# Mutations in a minibinder designed against flavodoxin

The target is flavodoxin from Lachnospira.

Target sequence: MKIAVRYFSRSKNGNTRKLAKAMSEALGVEALDISHPVDKDTDILFLGNSVYYEDADPNVKSFIDNLELEKGTIYNFSSSAIRKSTHSQIKKCIEERKRKGETGLKLSDKEFFCKGEFGLMHKDRPNSCDLMNIKDFAKNVVAAYN

Starting binder sequence: MSEEGKELYEAVLKAALQMLEDQVDELFEEAKTEEEKEEAKKRSEKRMRWLLEVIIEAFEENPELYSKEDQKELKKIAKKKLREKLEEKLKEQ

Modelled complex:
């Protein structure tokens, strides 16, 4: 079983990076930004990103457009200043790619989301409980995989 | 409006204005053709509207800090300030 952790985060916003690091510690897998390729035979891809506006960041869209997975499943994780995860943005990117031609990409409905610090909103988020919860999420996804 | 409410609003608005400035610069960094610049402008306006929604979320999460009258007034001010920043940044491009 091969696991990859990839994330997109701007340098000023470390919330998604904190989540990716916690996941890396829980699984013993290096967390890399989305500039790093994903092996085609990856079974589980954890994809992390943050909500910056209504649509997916162009860098995240480009990553999805060039992503090749033979049989693996994508599991989204995100943080946001508002009550919306990035799951629908990632789903939209995959659907748009499928309309252009078959991809074989699979996005799980299982995702992790927590609110993140913005200005004084959600100060200190992700906190230790959030990090424990994403660690549990990651372990549960792996444990459920045959 | 309480001192806590004013403090939160000002911090969120300041963060939103800074993020708008940074995102506009990023959108225009790779825009070479007039068509690409027009698309960057359209995306910049979408990002401005999204940042206004972040400010509205602060009100919705903290109803004890903001009366309905406060929310209406502060939203109007935030919309104006975000629009002014956007126009300033677009002029620089």
């Amino acid at each position: 079983m091969k696991i990859a952790v990839r994330y997109f985060s701007r340098s000023k916003n470390g919330n998604t990076r904190k989540l990716a690091k916690a996941m890396s510690e829980a699984l013993g897998v290096e967390a890399l930004d989305i500039s790093h390729p994903v092996d085609k035979d990856t079974d589980i891809l954890f994809l992390g990103n943050s909500v910056y506006y209504e649509d997916a960041d162009p860098n995240v869209k480009s990553f999805i457009d060039n992503l090749e997975l033979e049989k693996g499943t994508i599991y989204n994780f995100s943080s946001s200043a508002i009550r919306k995860s990035t799951h629908s943005q990632i789903k939209k990117c995959i659907e748009e790619r499928k309309r252009k031609g078959e991809t074989g990409l699979k996005l799980s409905d299982k995702e992790f989301f927590c609110k993140g610090e913005f200005g004084l909103m959600h100060k200190d988020r992700p906190n230790s409980c959030d990090l424990m919860n994403i660690k549990d999420f990651a372990k549960n996804v792996v444990a459920a995989y045959n | 409006m309480s001192e806590e409410g004013k403090e939160l609003y000002e911090a969120v608005l300041k963060a939103a204005l800074q993020m708008l400035e940074d995102q506009v610069d990023e959108l225009f960094e790779e825009a070479k053709t007039e068509e690409e610049k027009e698309e960057a402008k359209k995306r910049s306006e979408k990002r401005m509207r999204w940042l206004l929604e972040v400010i509205i979320e602060a009100f919705e999460e903290n109803p004890e800090l903001y009366s309905k009258e406060d929310q209406k007034e502060l939203k109007k001010i935030a919309k104006k300030k975000l629009r002014e920043k956007l126009e300033e940044k677009l002029k620089e491009q």

All structures and binding outcomes here are computed predictions, with no measurements behind them.

## 1. Design Q18E

Q18E on the target is a probable wash in predicted binding. The mutation adds a negative charge to binder helix 1 with little change in size. Neither version is placed reliably on the target, so contacts cannot be compared. The starting design remains the running best.

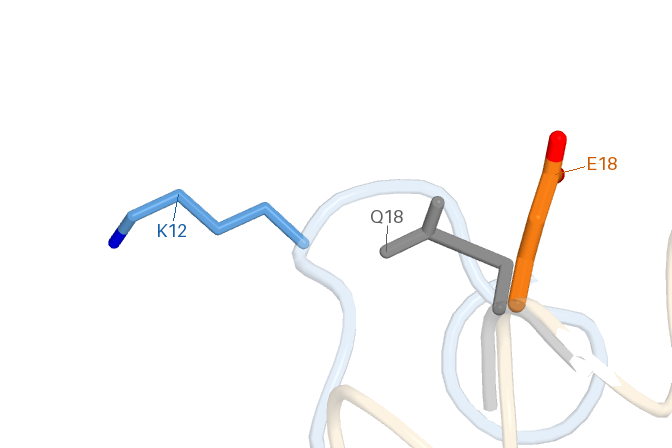
Q18E is shown with target K12, with the old side chain in gray, the new one in orange and the target residue in blue. These views use one predicted model apiece and draw its polar contacts as dashes; a bond that most other predictions lack is treated as absent in the text.

## 2. Design V12F/A16D/M19Q/R43M

With V12F/A16D/M19Q/R43M, predicted affinity is diminished versus the running best. Helix 1 gains an aromatic ring and exchanges nonpolar side chains for an acid and an amide, while helix 2 loses a positive charge. The binder still has no dependable placement, so contacts offer no explanation. The mutations are dropped.

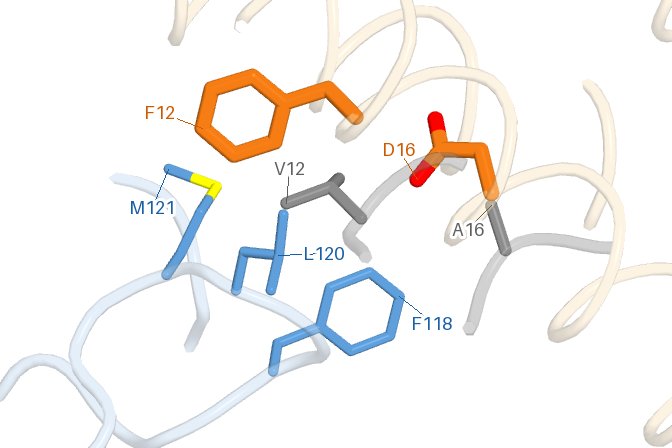
V12F and A16D are shown with target F118, L120 and M121.

## 3. Design Q23H/R43L

Q23H/R43L seems to help predicted binding greatly, and the binder now takes up a defined position. On helix 1, H23 lies against target R10 and Y52. On helix 2, L43 rests on target Y53 and P58.

Histidine offers a flat ring to arginine and tyrosine, and leucine plausibly suits the tyrosine and proline rings better than a charged arginine does. Their separate contributions are unknown. Both mutations enter the running best.

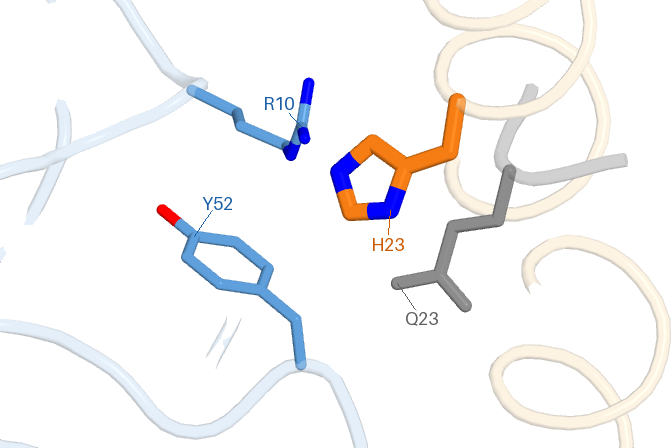
Q23H is shown with target R10 and Y52.

## 4. Design L8R/E26L

The binder bearing L8R/E26L is predicted to engage the target far less tightly than the running best does. Beforehand, helix 1 meets target L120 through L8 and forms a salt bridge to target R10 through E26. Afterward, the binder can no longer be placed reliably. Adding charge at a hydrophobic contact and removing it from an ion pair could each contribute. Neither mutation is kept.

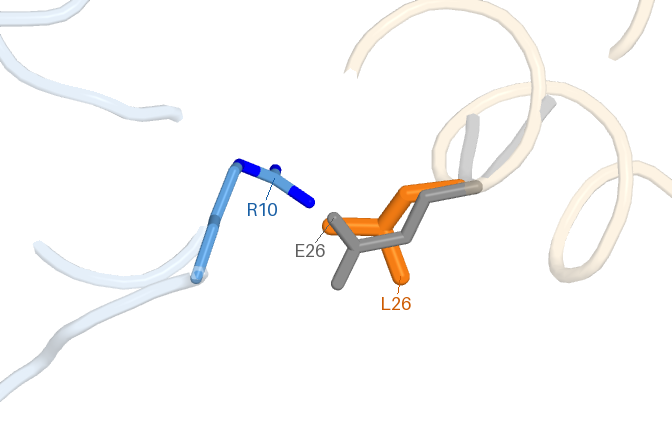
E26L is shown with target R10, with the variant laid onto the earlier design's pose.

## 5. Design R47Q

Tighter binding to the target is computed for R47Q. On helix 2, R47 hydrogen-bonds to the backbone of target V51 and Y52 and lies against target Y52 and Y53. Q47 keeps only the Y53 contact. Binder M19 now reaches target Y52, while binder W50 leaves target E54 and I82.

The lost hydrogen bonds make the gain hard to explain from contacts alone, although a shorter, neutral residue may fit more easily beside the tyrosines. R47Q is carried forward.

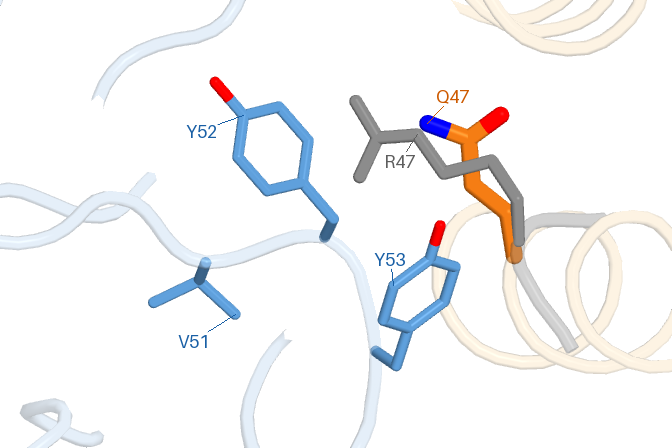
R47Q is shown with target V51, Y52 and Y53.

## 6. Design M19R/E26L/L51H/E60R

M19R/E26L/L51H/E60R brings a probable large impairment in modelled binding. On helix 1, R19 keeps methionine's contact with target F118 but loses target Y52, and L26 touches target R10 without the former salt bridge. On helix 2, H51 replaces leucine against F118, and E60R turns a salt bridge with target R83 into a close approach of positive charges.

Repulsion, lost ion pairs and added polarity around F118 are all plausible costs. The set is discarded.

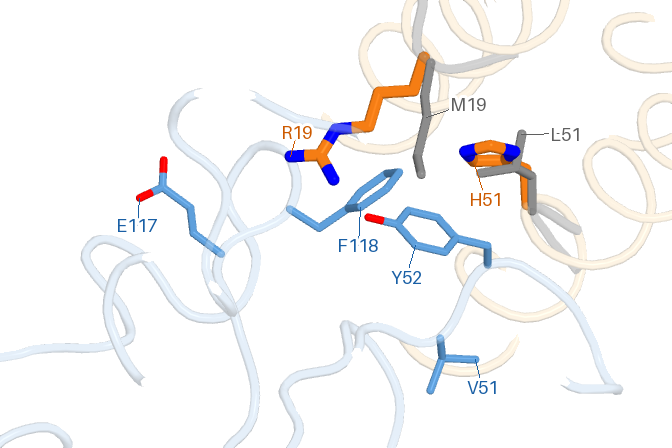
M19R and L51H are shown with target V51, Y52, E117 and F118.

## 7. Design L51Y

L51Y leaves predicted affinity diminished versus the running best. Like leucine, the tyrosine on helix 2 contacts target F118. However, binder M19 loses target Y52, and binder H23 loses its hydrogen bond and packing with target Y53. New salt bridges from binder K46 and E57 to target D55 and K115, respectively, do not make up the difference. The larger ring may shift the neighboring helix, and L51 stays.

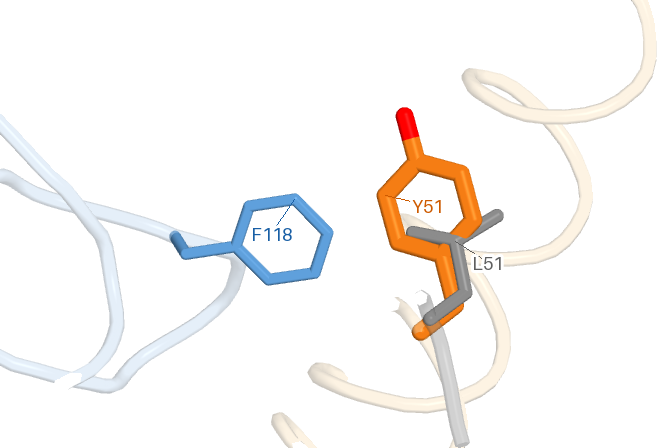
L51Y is shown with target F118.

## 8. Design A15K/E26Q/W50F/A58M

A15K/E26Q/W50F/A58M seems to help computed binding. On helix 1, K15 extends alanine's contact with target F118 to G119. Q26 trades the salt bridge with target R10 for hydrogen bonds to its side chain and backbone. On helix 2, F50 keeps target V51 and Y52 but exchanges Y53 for I82, and M58 meets target M121 as alanine did. Binder E57 leaves M121 and pairs with target K115.

The smaller ring at binder position 50 may fit this hydrophobic patch better, but no mutation can be credited alone. All four join the running best.

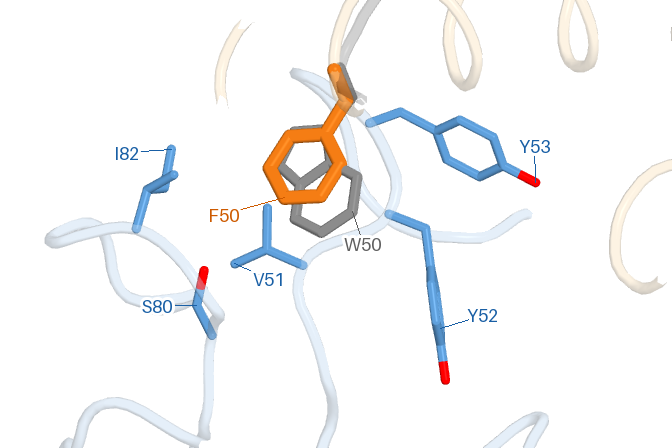
W50F is shown with target V51, Y52, Y53, S80 and I82.

## 9. Design A16W/E57W

The binder bearing A16W/E57W is expected to hold the target far less tightly than the running best does. On helix 1, W16 reaches target G119 as well as alanine's partner F118, while binder L8 and A11 lose target L120 and binder V12 moves from F118 to L120. On helix 2, W57 lies against target I82 and R83 but lacks glutamate's hydrogen bond to the R83 backbone and its salt bridge to target K115.

Crowding and lost polar bonds may both matter. The pair is dropped.

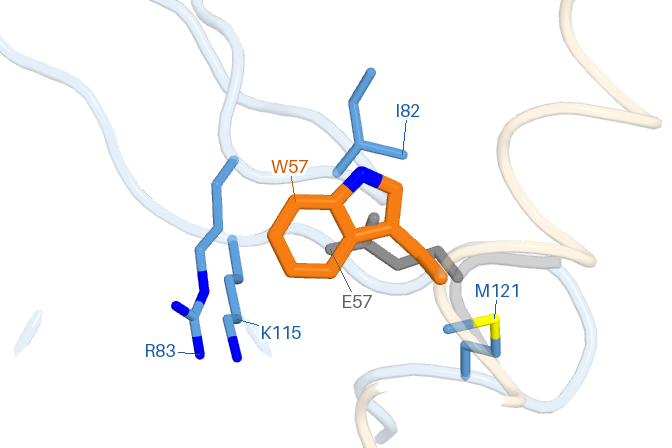
E57W is shown with target I82, R83, K115 and M121.

## 10. Design L27R

Much weaker binding is computed for L27R. On helix 1, L27 only grazes target R10 and Y53, whereas R27 brings its positive charge close to R10. Binder H23 loses its packing against target R10 and Y52, and binder M19 also loses Y52. Repulsion probably disturbs this region, suggesting that even a marginal position must respect the target's charge. L27 stays.

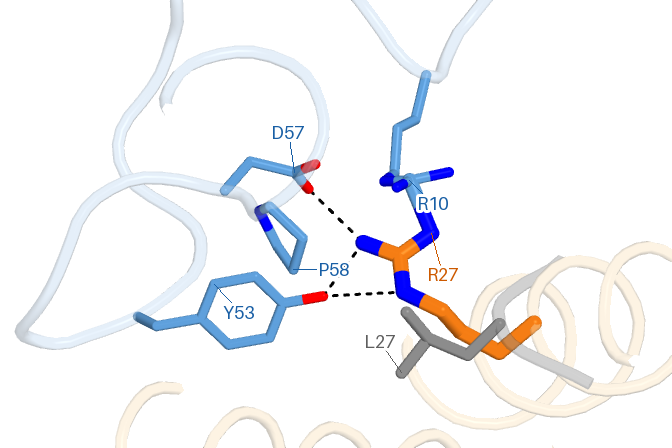
L27R is shown with target R10, Y53, D57 and P58.

## 11. Design M19Y/Q47M/L51Q/E61D

M19Y/Q47M/L51Q/E61D on the target is a probable large impairment in predicted binding. On helix 1, Y19 retains target F118 but loses Y52. On helix 2, M47 adds target Y52 to the existing Y53 contact, while Q51 only brushes F118, which leucine contacted fully. D61 keeps the salt bridge to target K115 and adds one to R83, but loses H122.

Poorer hydrophobic cover of F118 is one possible cause among these linked changes. None is kept.

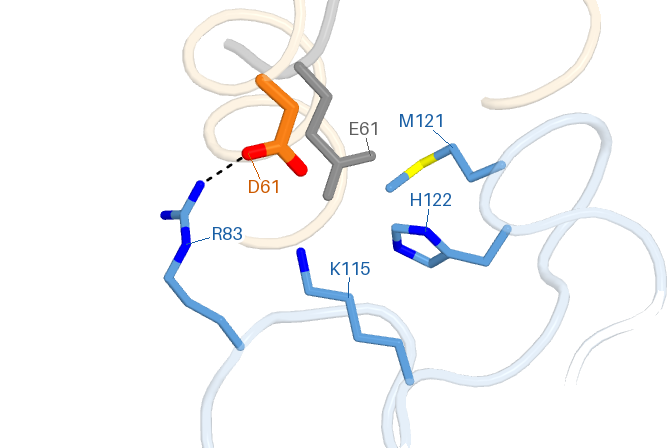
E61D is shown with target R83, K115, M121 and H122.

## 12. Design E30W/L43F/F50L/E61D

With E30W/L43F/F50L/E61D, predicted affinity is sharply diminished versus the running best. On helix 1, W30 meets target P58 in place of glutamate's salt bridge to R10 and hydrogen bond to N59. On helix 2, F43 leaves target Y53 and lies along D55 through P58, L50 loses target I82, and D61 pairs with target R83 instead of contacting K115 and H122. Binder H23 also loses Y53.

The new contacts apparently cannot replace those lost across the interface, and the running best is unchanged.

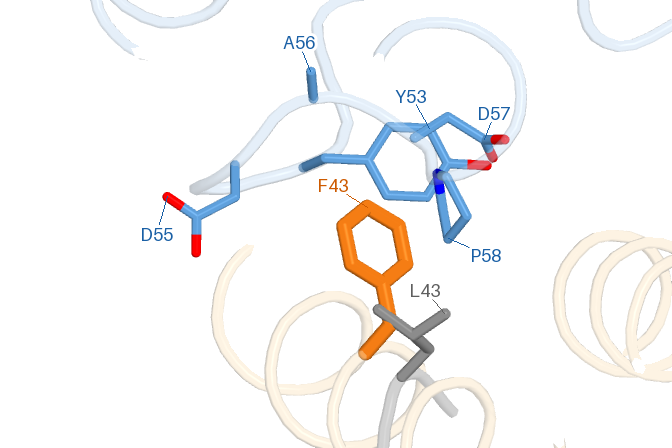
L43F is shown with target Y53, D55, A56, D57 and P58.

## 13. Design L52I

L52I seems not to matter for predicted binding. Neither side chain at this helix 2 position makes lasting contact with the target, which fits the tolerance of a conservative swap. Binder E57 gains target M121 and binder M19 loses target Y52, so losing that tyrosine contact need not weaken a design. L52 is retained.

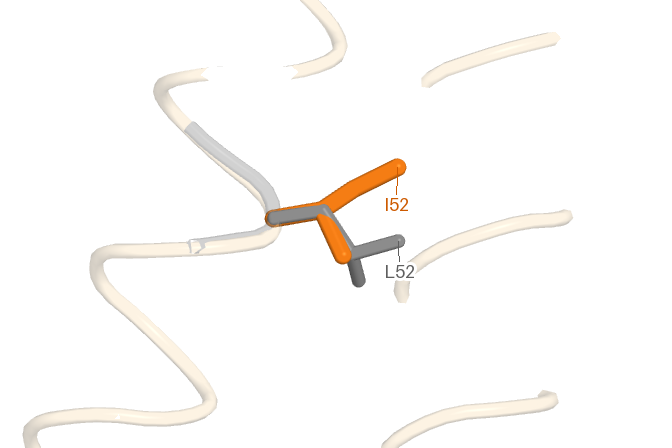
L52I is shown, with no target residue close enough to be drawn.

## 14. Design E61V

The binder bearing E61V is modelled to engage the target less tightly than the running best does. On helix 2, E61 forms a salt bridge with target K115 and both touches and hydrogen-bonds to target H122. V61 makes no persistent contact, and nothing else in the interface changes. This isolated mutation suggests that glutamate's reach and charge are useful here. E61 stays.

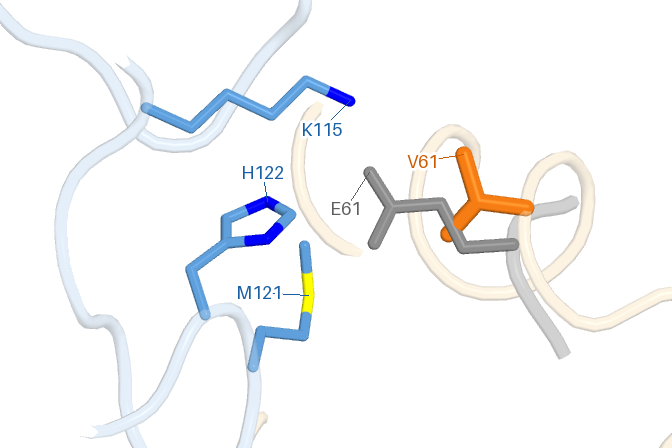
E61V is shown with target K115, M121 and H122.

## 15. Design V54W

Far weaker binding is computed for V54W. Valine and tryptophan on helix 2 meet the same target residues, A81, I82 and F118, but their surroundings change. Binder F50 gains target Y53 and E54. On helix 1, L8 loses target L120, M19 loses target Y52 and Q26 loses a hydrogen bond to target R10. The bulky indole probably wedges the surfaces apart, and V54 is kept.

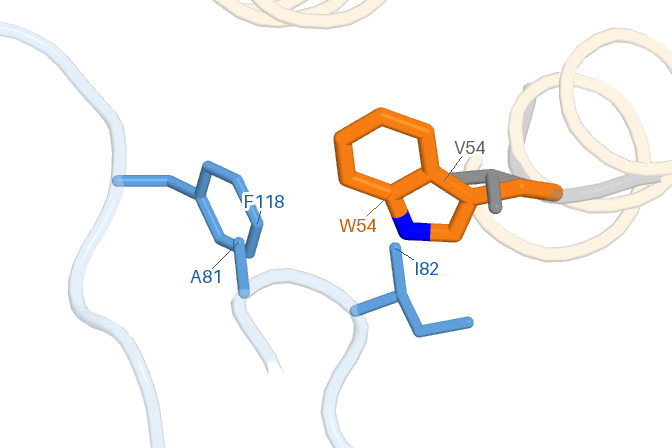
V54W is shown with target A81, I82 and F118, with the old binder laid onto the new pose.

## 16. Design E30S/Q47V

E30S/Q47V is a probable impairment in computed binding. On helix 1, S30 gives up glutamate's salt bridge to target R10 and hydrogen bond to target N59. On helix 2, V47 preserves glutamine's contact with target Y53. Binder H23 gains a hydrogen bond to R10, while binder E57 gains target M121 and loses its bond to the target R83 backbone.

Serine's short reach is a plausible cause, although valine may contribute. Both are dropped.

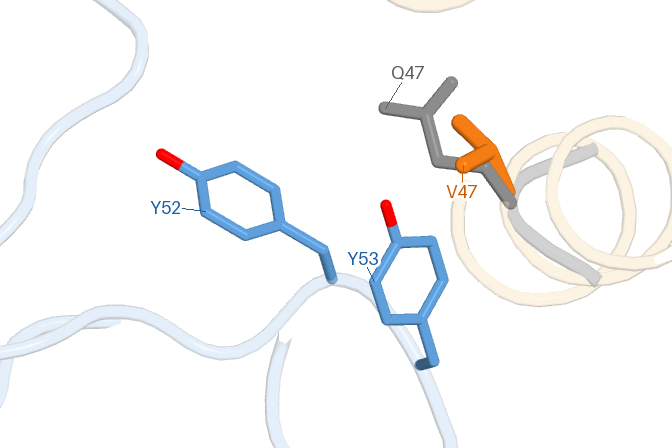
Q47V is shown with target Y52 and Y53.

## 17. Design K15S/A16G/L43N/V54I

K15S/A16G/L43N/V54I lowers predicted affinity relative to the running best. On helix 1, S15 keeps target F118 but loses G119, and G16 retains little of alanine's contact with F118. On helix 2, N43 keeps target Y53 but loses P58, while I54 adds target M121 to valine's contacts. Binder M19 and H23 lose target Y52 and Y53, respectively.

The smaller residues offer less nonpolar surface, and glycine may loosen the helix. Isoleucine's own effect is unresolved, and the set is discarded.

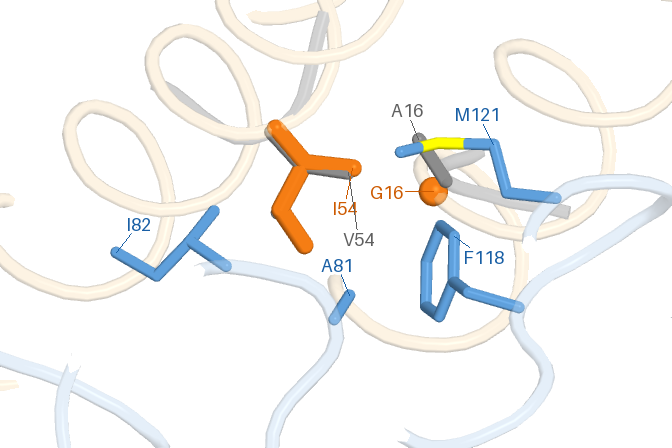
V54I and A16G are shown with target A81, I82, F118 and M121.

## 18. Design L27N/E61L

L27N/E61L seems to hurt modelled binding. On helix 1, N27 turns a glancing contact with target R10 into a hydrogen bond, but binder E30 loses its salt bridge to R10 and binder H23 loses target Y53. On helix 2, L61 merely skims target K115, M121 and H122, without glutamate's polar bonds. The result agrees with E61V, although N27 may share responsibility. Neither mutation is adopted.

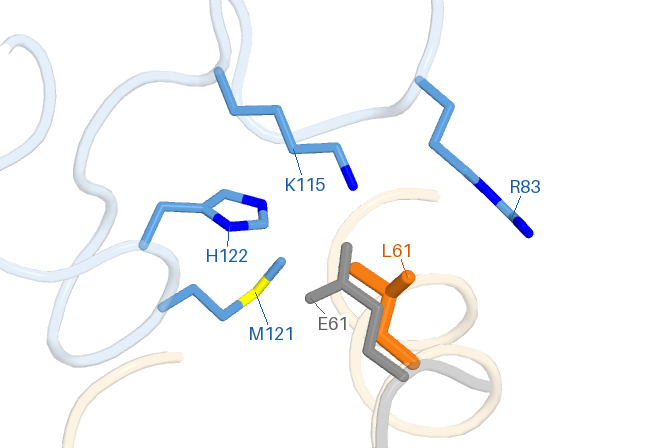
E61L is shown with target R83, K115, M121 and H122.

## 19. Design Q26E/L43R

The binder bearing Q26E/L43R is predicted to engage the target far less tightly than the running best does. Both mutations restore starting residues. On helix 1, E26 replaces glutamine's hydrogen bonds to target R10 with a salt bridge and bonds to target S11. On helix 2, R43 keeps target Y53 and P58 and hydrogen-bonds to the target A56 backbone. Binder K46 pairs with target D55.

These contacts do not explain the decline. Partly burying charged groups may cost more than the new bonds return. The pair is dropped.

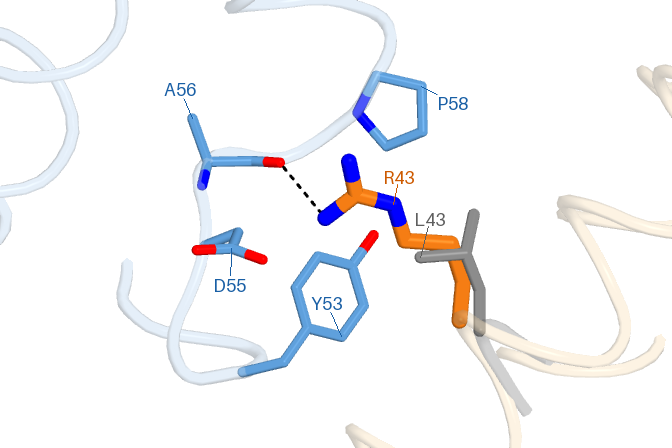
L43R is shown with target Y53, D55, A56 and P58.

## Final design and target preferences

The overall best is design 8, which carries A15K/Q23H/E26Q/R43L/R47Q/W50F/A58M. Its interface is confidently modelled, and its predicted binding is far better than that of the starting design.

Final binder sequence: MSEEGKELYEAVLKKALQMLEDHVDQLFEEAKTEEEKEEAKKLSEKQMRFLLEVIIEMFEENPELYSKEDQKELKKIAKKKLREKLEEKLKEQ

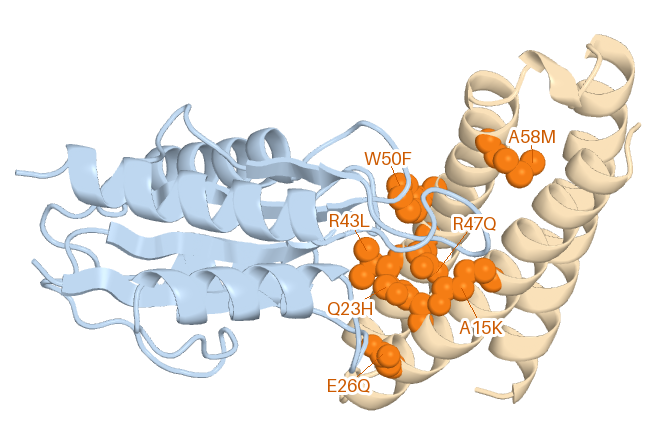
The final complex is shown with the target in pale blue, the binder in pale orange and the side chains that differ from the start as orange spheres.

The predictions favor a closely fitted, mostly nonpolar face across two helices. Binder L8, A11, V12, K15, A16, M19, L51 and M58 cover the target loop from F118 to M121, while the compact V54 meets target A81, I82 and F118. Around target Y52 and Y53, the favored binder combination is histidine at 23, leucine at 43, glutamine at 47 and phenylalanine at 50. Of these four, only the preference for glutamine over arginine at 47 is isolated.

Near the target's basic residues, the predictions favor polar side chains with enough reach: binder Q26 and E30 for target R10, and binder E57 and E61 for target K115, the R83 backbone and H122. They disfavor large aromatic rings at binder positions 51 and 54, arginine at 27 and a nonpolar residue at 61. Less directly, the combined mutations argue against positive charge near target R83, charged residues on the hydrophobic face and tryptophan at binder positions 16, 30 and 57.